The binder in this story, a nanobody, covers a mixed stretch of an HPr-rel-A system PqqD family peptide chaperone from Sedimenticola. The surface is made of helices, strands and loops, and it presents hydrophobic side chains alongside several acidic ones. All the structures and binding effects described here are computed, and none has been measured.

The target sequence, possibly one domain of the protein, is: MNLNGASLKVSHSAWSLATSGEYHWAQWNDSDEIVLYFTGSGDTFLISYFGYLLLDALKGSPKTAEDLDKLLSASDSIPHDLLPIPKEMIDSHLFHFQKLGLIEL

The starting nanobody is: QVQLVESGGGLVQAGGSLRLSCAASGSTISLADMGWYRQAPGKQRELVAAIYVVDITSYADSVKGRFTLSRDNAKNTVYLQMNSLKPEDTAVYYCNVFGKRNYWGQGTQVTVSS

The predicted pose of the binder on its target:
Amino acid sequence: MNLNGASLKVSHSAWSLATSGEYHWAQWNDSDEIVLYFTGSGDTFLISYFGYLLLDALKGSPKTAEDLDKLLSASDSIPHDLLPIPKEMIDSHLFHFQKLGLIEL
Amino acid sequence: QVQLVESGGGLVQAGGSLRLSCAASGSTISLADMGWYRQAPGKQRELVAAIYVVDITSYADSVKGRFTLSRDNAKNTVYLQMNSLKPEDTAVYYCNVFGKRNYWGQGTQVTVSS
Repeated sequence: MNLNGASLKVSHSAWSLATSGEYHWAQWNDSDEIVLYFTGSGDTFLISYFGYLLLDALKGSPKTAEDLDKLLSASDSIPHDLLPIPKEMIDSHLFHFQKLGLIEL
Repeated sequence: QVQLVESGGGLVQAGGSLRLSCAASGSTISLADMGWYRQAPGKQRELVAAIYVVDITSYADSVKGRFTLSRDNAKNTVYLQMNSLKPEDTAVYYCNVFGKRNYWGQGTQVTVSS
């Protein structure tokens, strides 16, 4: 087991949707952007389509980044010519959502 | 519907520089997940550089320190500055935008002569 600081962050921690509020979704006009109103903070966010897929995949149960990769890679929402999903794509969105208070460990 | 137009490719000697542009129309790219991919003849397409969320950039190990990706929201355009070019950078470079549909440009050829 690698015990340096980066390895501690890559343990099998599972992400959950924040429990402090409810998620209200709306499409932004005709665009791929999705509007999220989160009642926990009272904030409104513009969410990319991939960001939406990640938050949607977290419904029901906590999931690790690896779980999310497997789930999304098997879904019809990710075209085959983008597989494998870049790890940094998943990690960047998870980090961003944590900073916004939309997901938690 | 999103359309992507790449430009800026060409022939350059090793050690030289090129700047690729990817101009988007039909959608705003300020929050888009975008990437530059390249494909050399007989090889698999590979991710070269990407910008995720607002401003998180990521690079393939083979290009770190030589390539810089930037986004100009006013022009709805992403740039790939390629410095210290090597013959192994020779490829067709494609811009990609991920949304409900997966959008690709037609590609721009980069040729680096030794």

Residues are numbered sequentially along each chain, without an antibody numbering scheme. Every edit is made to the binder, and each trial is built on and compared with the best design so far, the incumbent. CDR1, CDR2 and CDR3 are the nanobody's binding loops.

What happens with tryptophan in place of Tyr52 and glutamine in place of Phe98? The design is predicted to bind worse. In CDR2, tryptophan keeps the tyrosine's contacts and adds the target's Pro86. In CDR3, phenylalanine lies against the target's Tyr49, Phe50, Leu53, Ile78, Pro79, Leu82 and Met89, while glutamine reaches only Leu82 and Met89. A polar group in this hydrophobic patch is a plausible cost.

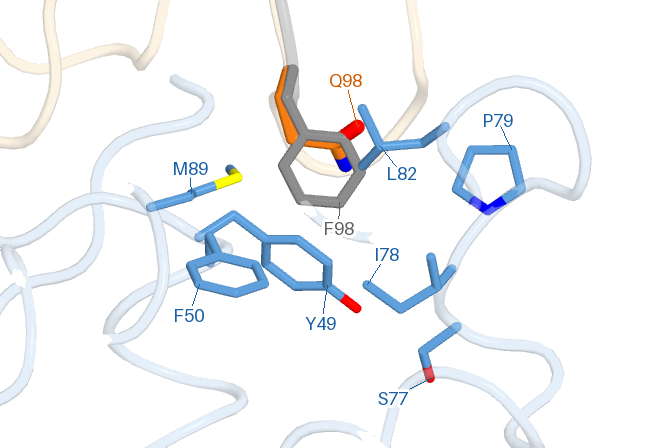
Glutamine in place of Phe98 near the target's Phe50, Leu82 and Met89, with the old side chain gray, the new one orange and target residues blue. Throughout, dashed lines are the polar contacts of just the one model drawn; the description keeps to bonds found in a majority of the models.

How about tyrosine in place of Ser58, proline in place of Gly99 and lysine in place of Arg101? Predicted affinity decreases. Tyrosine lies against the target's Glu88 as serine does, proline meets its Tyr49, Phe50 and Ile78, and lysine forms a salt bridge with its Asp81. But the binder shifts, and its Phe98 leaves the target's Tyr49 and Pro79, which may offset those gains.

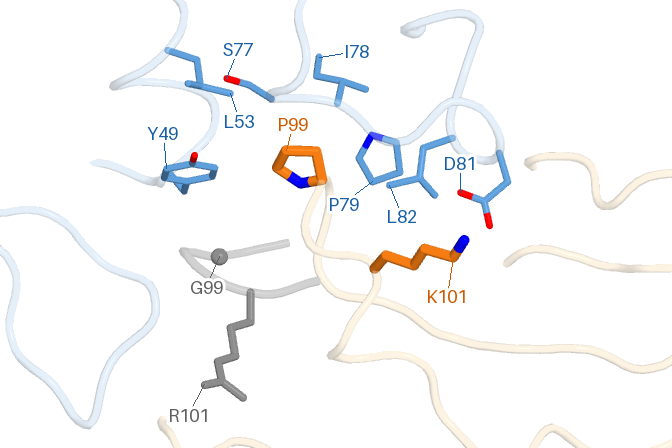
Proline in place of Gly99 and lysine in place of Arg101 near the target's Tyr49, Ile78 and Asp81, with the old binder overlaid on the new pose.

Does it matter if we put serine in place of Thr28, valine in place of Gly99 and lysine in place of Tyr103? Predicted binding is essentially unchanged, so the incumbent stays. All these positions start on the fringe of the interface. Valine gains contact with the target's Asp32 while the binder's Lys100 loses its hold there, perhaps an even trade.

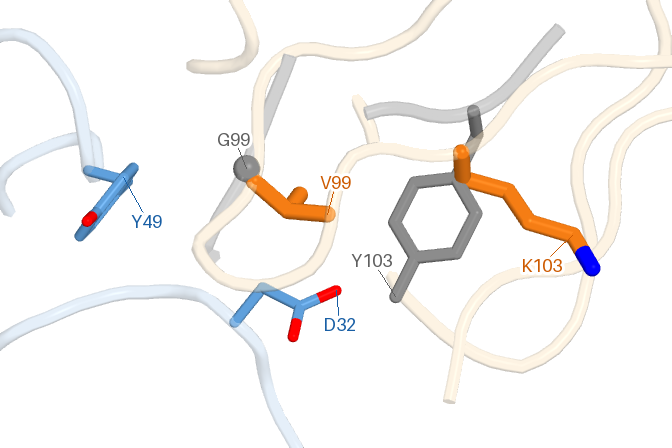
Valine in place of Gly99 and lysine in place of Tyr103 near the target's Asp32 and Tyr49.

What comes of valine in place of Phe98 and isoleucine in place of Arg101? The design underperforms badly in silico. Neither new side chain touches the target steadily, the pose moves, and hydrogen bonds to the target's Asp32 and Asp81 disappear. Valine is hydrophobic but probably too short to reach the patch that the ring covers.

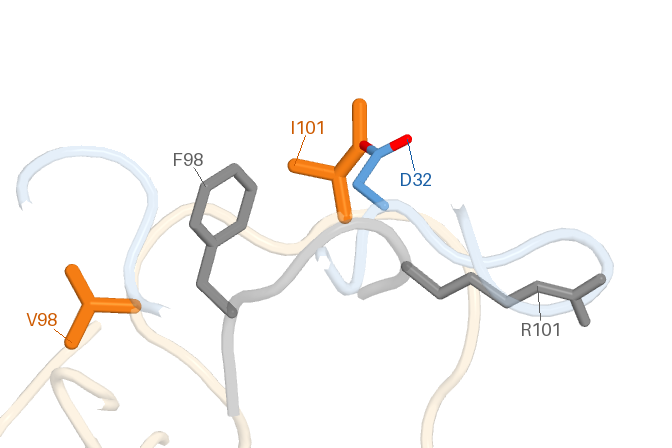
Valine in place of Phe98 and isoleucine in place of Arg101 with the target's Asp32, the old binder overlaid on the new pose.

And proline in place of Ile56, leucine in place of Asn96 and glutamate in place of Asn102? The predicted effect is strongly negative. Leucine gains the target's Leu82, but proline loses its Ser92. Where Asn102 hydrogen bonds to the target's Asp81, glutamate sets one negative charge beside another, a likely source of repulsion.

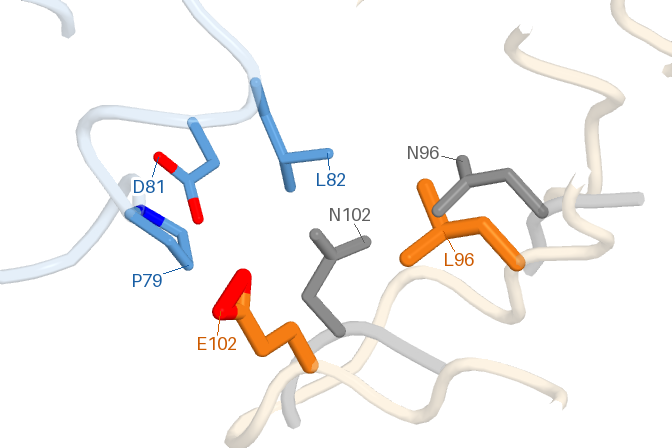
Glutamate in place of Asn102 and leucine in place of Asn96 near the target's Pro79, Asp81 and Leu82.

What do phenylalanine in place of Leu31, phenylalanine in place of Gly99 and valine in place of Asn102 do? Together they are predicted to improve binding, and this design becomes the incumbent. In CDR1, Phe31 keeps the contact with the target's Leu46, and the binder's Ser27 gains a hydrogen bond to the target's Asp32, which Phe99 also touches. Valine stays on the target's Pro79 but gives up the bond to Asp81, so that bond appears dispensable. No single edit can be credited.

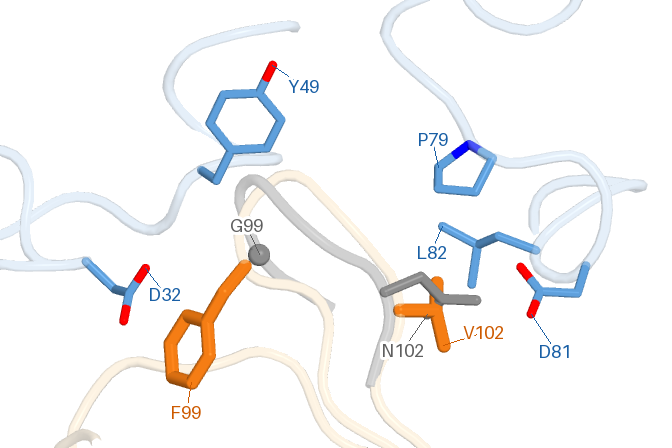
Valine in place of Asn102 and phenylalanine in place of Gly99 near the target's Asp32, Pro79 and Asp81.

How does the new incumbent take asparagine in place of Ser27 and isoleucine in place of Phe98? Predicted affinity holds about level, and neither edit is kept. Asparagine preserves the hydrogen bond to the target's Asp32. Isoleucine touches only the target's Leu82 and Met89, much as glutamine did. Its hydrophobicity may help, but the contacts do not explain why losing the ring costs so little here.

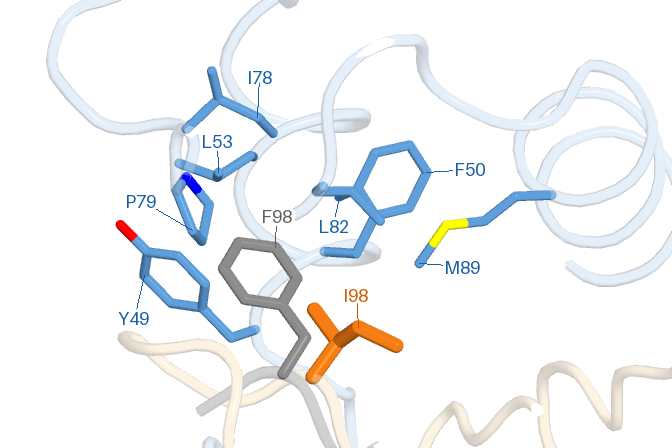
Isoleucine in place of Phe98 near the target's Phe50, Leu82 and Met89.

What about asparagine in place of Asp33 and histidine in place of Ile56? The design performs about the same in silico and is set aside. Like aspartate, asparagine hydrogen bonds to the target's Ser48 and His93, suggesting that reach and bonding matter more here than charge. Histidine takes over the contact with the target's Ser92.

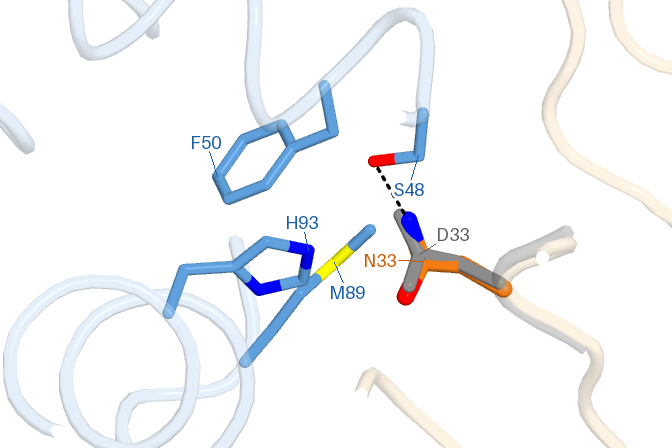
Asparagine in place of Asp33 near the target's Ser48, Met89 and His93.

Where do isoleucine in place of Ser27, proline in place of Phe31 and serine in place of Tyr52 lead? They are predicted to impair binding. Isoleucine's side chain cannot hydrogen bond to the target's Asp32, proline trades its Leu46 for Glu33, and serine loses the tyrosine's contacts with Glu88, Met89 and Ser92. The pose shifts too, so blame is hard to assign.

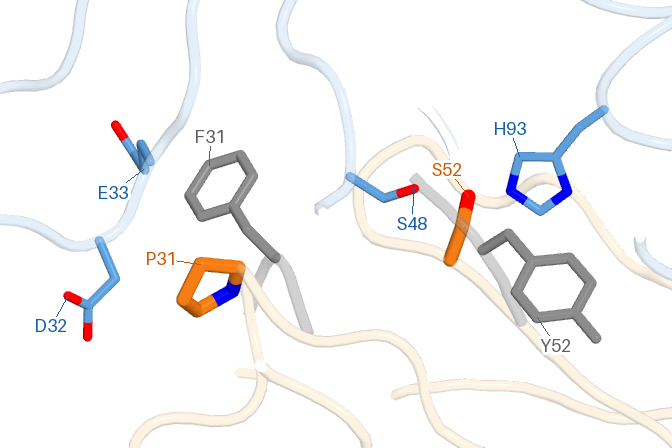
Serine in place of Tyr52 and proline in place of Phe31 near the target's Glu33, Ser48 and His93, with the old binder overlaid on the new pose.

What follows from arginine in place of Ser27, methionine in place of Phe99 and serine in place of Arg101? The predicted effect is neutral, and the incumbent stands. Arginine makes a salt bridge with the target's Asp32 and bonds to the backbone of Asp30. Methionine keeps the contact with Asp32, and position 101 has little contact to lose. An added charge pair need not pay, perhaps because water competes for it.

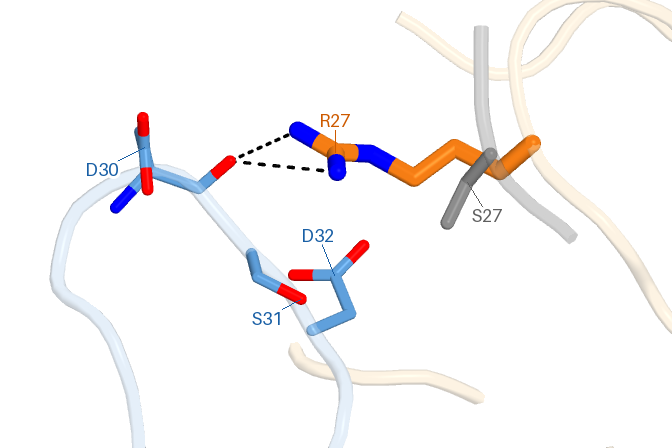
Arginine in place of Ser27 near the target's Asp30, Ser31 and Asp32.

How does the binder fare with glutamine in place of Thr28, aspartate in place of Ser58 and tyrosine in place of Phe99? It is predicted to bind much worse. Glutamine makes no steady contact, while tyrosine bonds to the backbone of the target's Asp32. Aspartate bonds to the target's Ser92 but also sits against Glu88, and that meeting of acids may explain why neighboring CDR2 contacts rearrange.

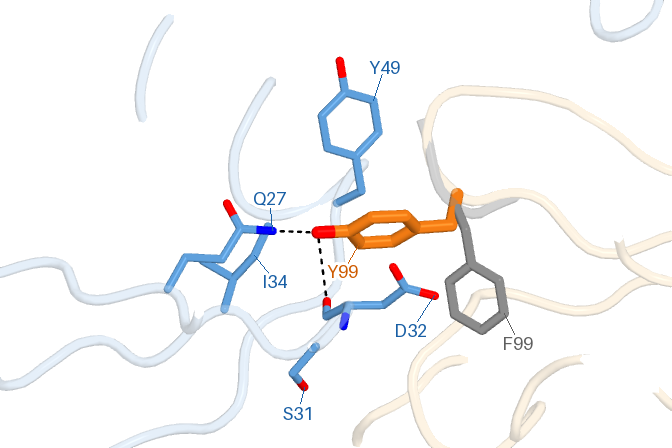
Tyrosine in place of Phe99 near the target's Ser31, Asp32 and Tyr49.

What if we try isoleucine in place of Tyr52 and tryptophan in place of Val102? Predicted affinity decreases sharply. Isoleucine keeps the target's Met89 and Ser92 but loses Glu88. Tryptophan leaves the target's Pro79 for Ile78, Ile85 and Met89, the pose shifts, and the binder's Phe98 comes off the target's Pro79 and Leu82. The bulky ring may be crowding its neighbor.

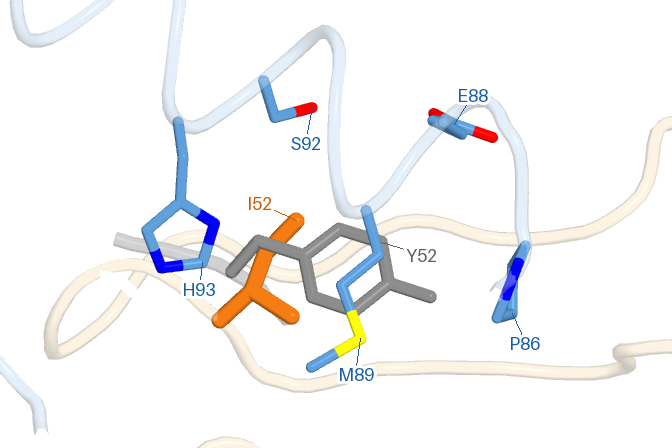
Isoleucine in place of Tyr52 near the target's Glu88, Met89 and Ser92.

What is the effect of threonine in place of Tyr52 and valine in place of Ile56? The pair outperforms the incumbent in silico and is carried forward. Threonine touches the target's Met89 and His93, valine retains Ser92, and the framework's Tyr37 and Trp104 settle against the target's Leu82. Trimming CDR2 may allow a different fit, though smallness alone is no rule, since the designs with serine or isoleucine at 52 fared worse.

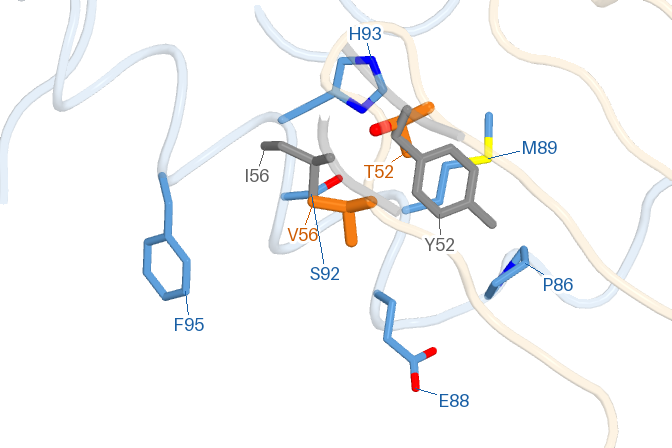
Threonine in place of Tyr52 and valine in place of Ile56 near the target's Met89, Ser92 and His93.

What about arginine in place of Ser27 with serine in place of Asp33? The predicted effect is severely negative, and the binder finds no reliable placement, so new contacts cannot be read. Arginine at 27 was tolerated earlier, which casts suspicion on position 33. Serine may be too short to link the target's Ser48 and His93 as aspartate and asparagine do.

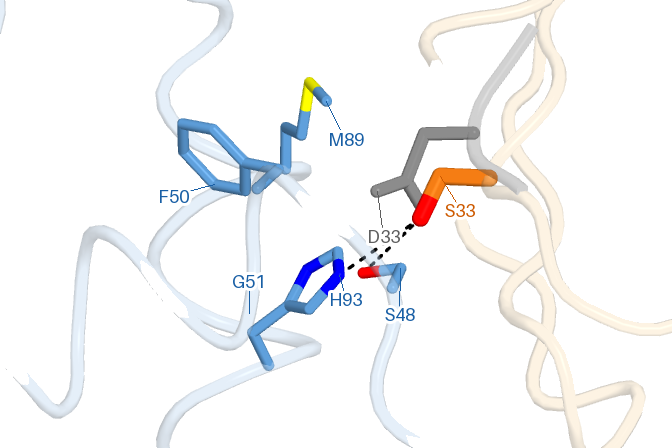
Serine in place of Asp33 with the target's Ser48, Met89 and His93.

How do arginine in place of Ala32, asparagine in place of Val54 and leucine in place of Lys100 work out? Predicted affinity increases, making this the incumbent. Alanine scarcely reaches the target, whereas arginine forms salt bridges with its Asp32 and Glu33, a natural match for that acidic loop and strand. Asparagine stays on the target's His96, and leucine adds Asp32 to the existing Tyr49 contact. The pose also shifts, leaving the binder's Phe99 in the hydrophobic patch and its Arg101 against the target's Ser77, so the gain belongs to the whole set.

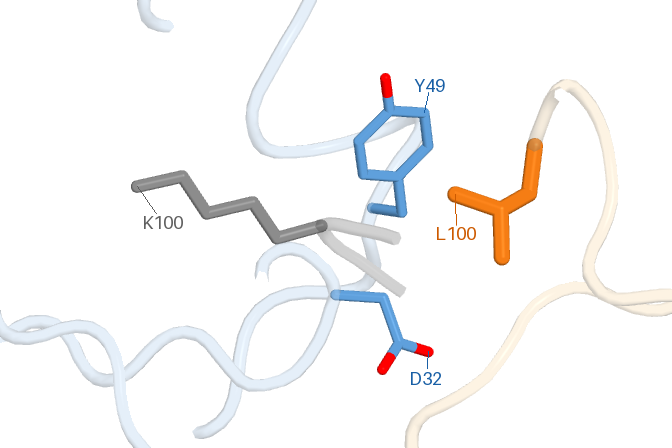
Leucine in place of Lys100 near the target's Asp32 and Tyr49, with the old binder overlaid on the new pose.

What happens given tyrosine in place of Phe31, lysine in place of Arg32 and tyrosine in place of Thr52? The design is predicted to bind far worse. Tyr31 keeps the target's Leu46 but loses Glu33, and Tyr52 gives up threonine's hydrogen bond to the target's Ser92. Lysine touches the target's Asp32 without forming either salt bridge, suggesting that arginine's broad, forked tip offers more than charge alone.

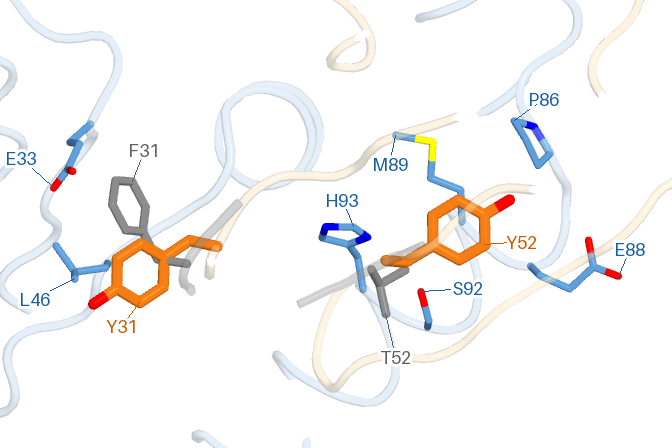
Tyrosine in place of both Phe31 and Thr52 near the target's Glu33, Leu46, Met89 and Ser92.

What of alanine in place of Phe31, tryptophan in place of Asp33 and valine in place of Phe99? These edits are predicted to impair binding greatly. Alanine loses the target's Glu33 and Leu46. Valine abandons the patch around the target's Phe50, Leu82 and Ile85, and tryptophan enters it as the pose shifts, forfeiting the bonds to Ser48 and His93. The new hydrophobic contacts apparently cannot repay these losses.

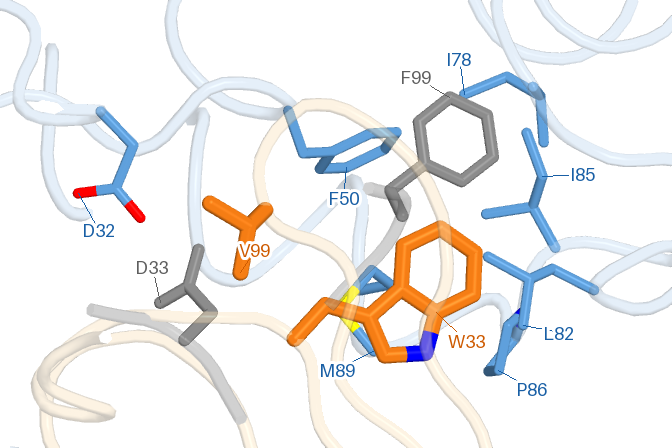
Tryptophan in place of Asp33 and valine in place of Phe99 near the target's Phe50, Leu82 and Met89.

And how about glutamate in place of Ser58 and phenylalanine in place of Arg101? The design underperforms by a wide margin in silico. Glutamate bonds to the backbone of the target's Lys87 and Glu88, but again brings an acid close to Glu88. Phenylalanine only grazes the target, losing arginine's hydrogen bonds to Ser77 and its packing against Ile78 and Pro79. Either edit could be costly.

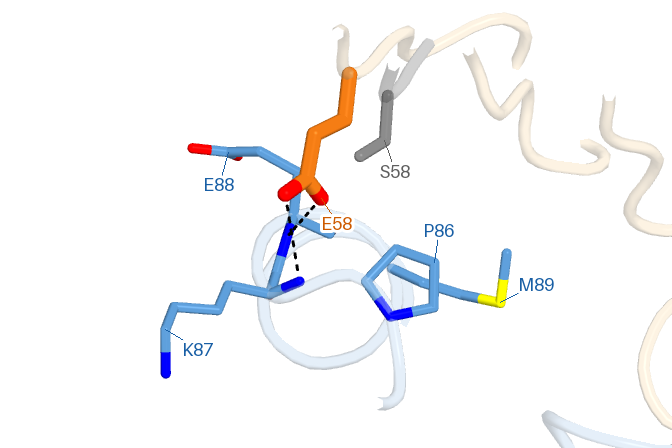
Glutamate in place of Ser58 near the target's Pro86, Lys87 and Glu88.

The best design therefore carries Phe31, Arg32, Thr52, Asn54, Val56, Phe99, Leu100 and Val102. It is predicted to bind far better than the start, and its interface is modelled with confidence.

Its sequence is: QVQLVESGGGLVQAGGSLRLSCAASGSTISFRDMGWYRQAPGKQRELVAAITVNDVTSYADSVKGRFTLSRDNAKNTVYLQMNSLKPEDTAVYYCNVFFLRVYWGQGTQVTVSS

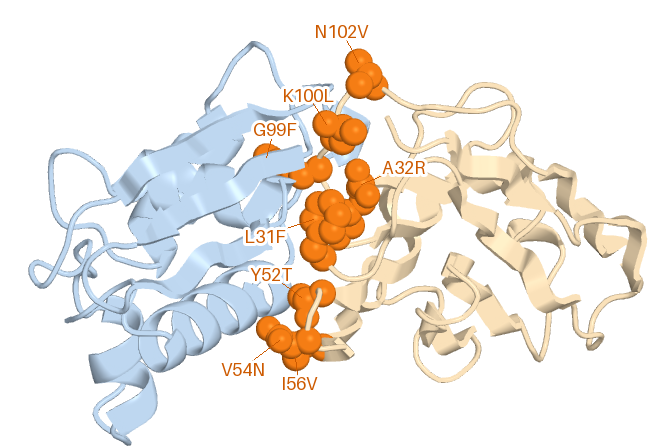
The final complex, with the target pale blue, the binder pale orange and side chains that differ from the start as orange spheres.

So what does this target want? Most evidence comes from grouped edits, but the predictions favor large hydrophobic side chains at binder positions 98 and 99, covering the target's Phe50, Leu53, Ile78, Leu82, Ile85 and Met89. They favor aspartate at 33, with asparagine tolerated, to bond to the target's Ser48 and His93. Arginine at 32 suits the target's Asp32 and Glu33, with Phe31 on its Leu46 and Leu100 on its Tyr49. In the final pose, compact Thr52, Val56 and Ser58 fit along the target's Glu88, Met89 and Ser92, and Arg101 holds its Ser77.

The predictions disfavor acids at binder positions 58 and 102, facing the target's Glu88 and Asp81, along with tryptophan at 102, serine or tryptophan at 33, and glutamine or valine at 98. Because the pose can shift, a position on the fringe in one design may carry the interface in another.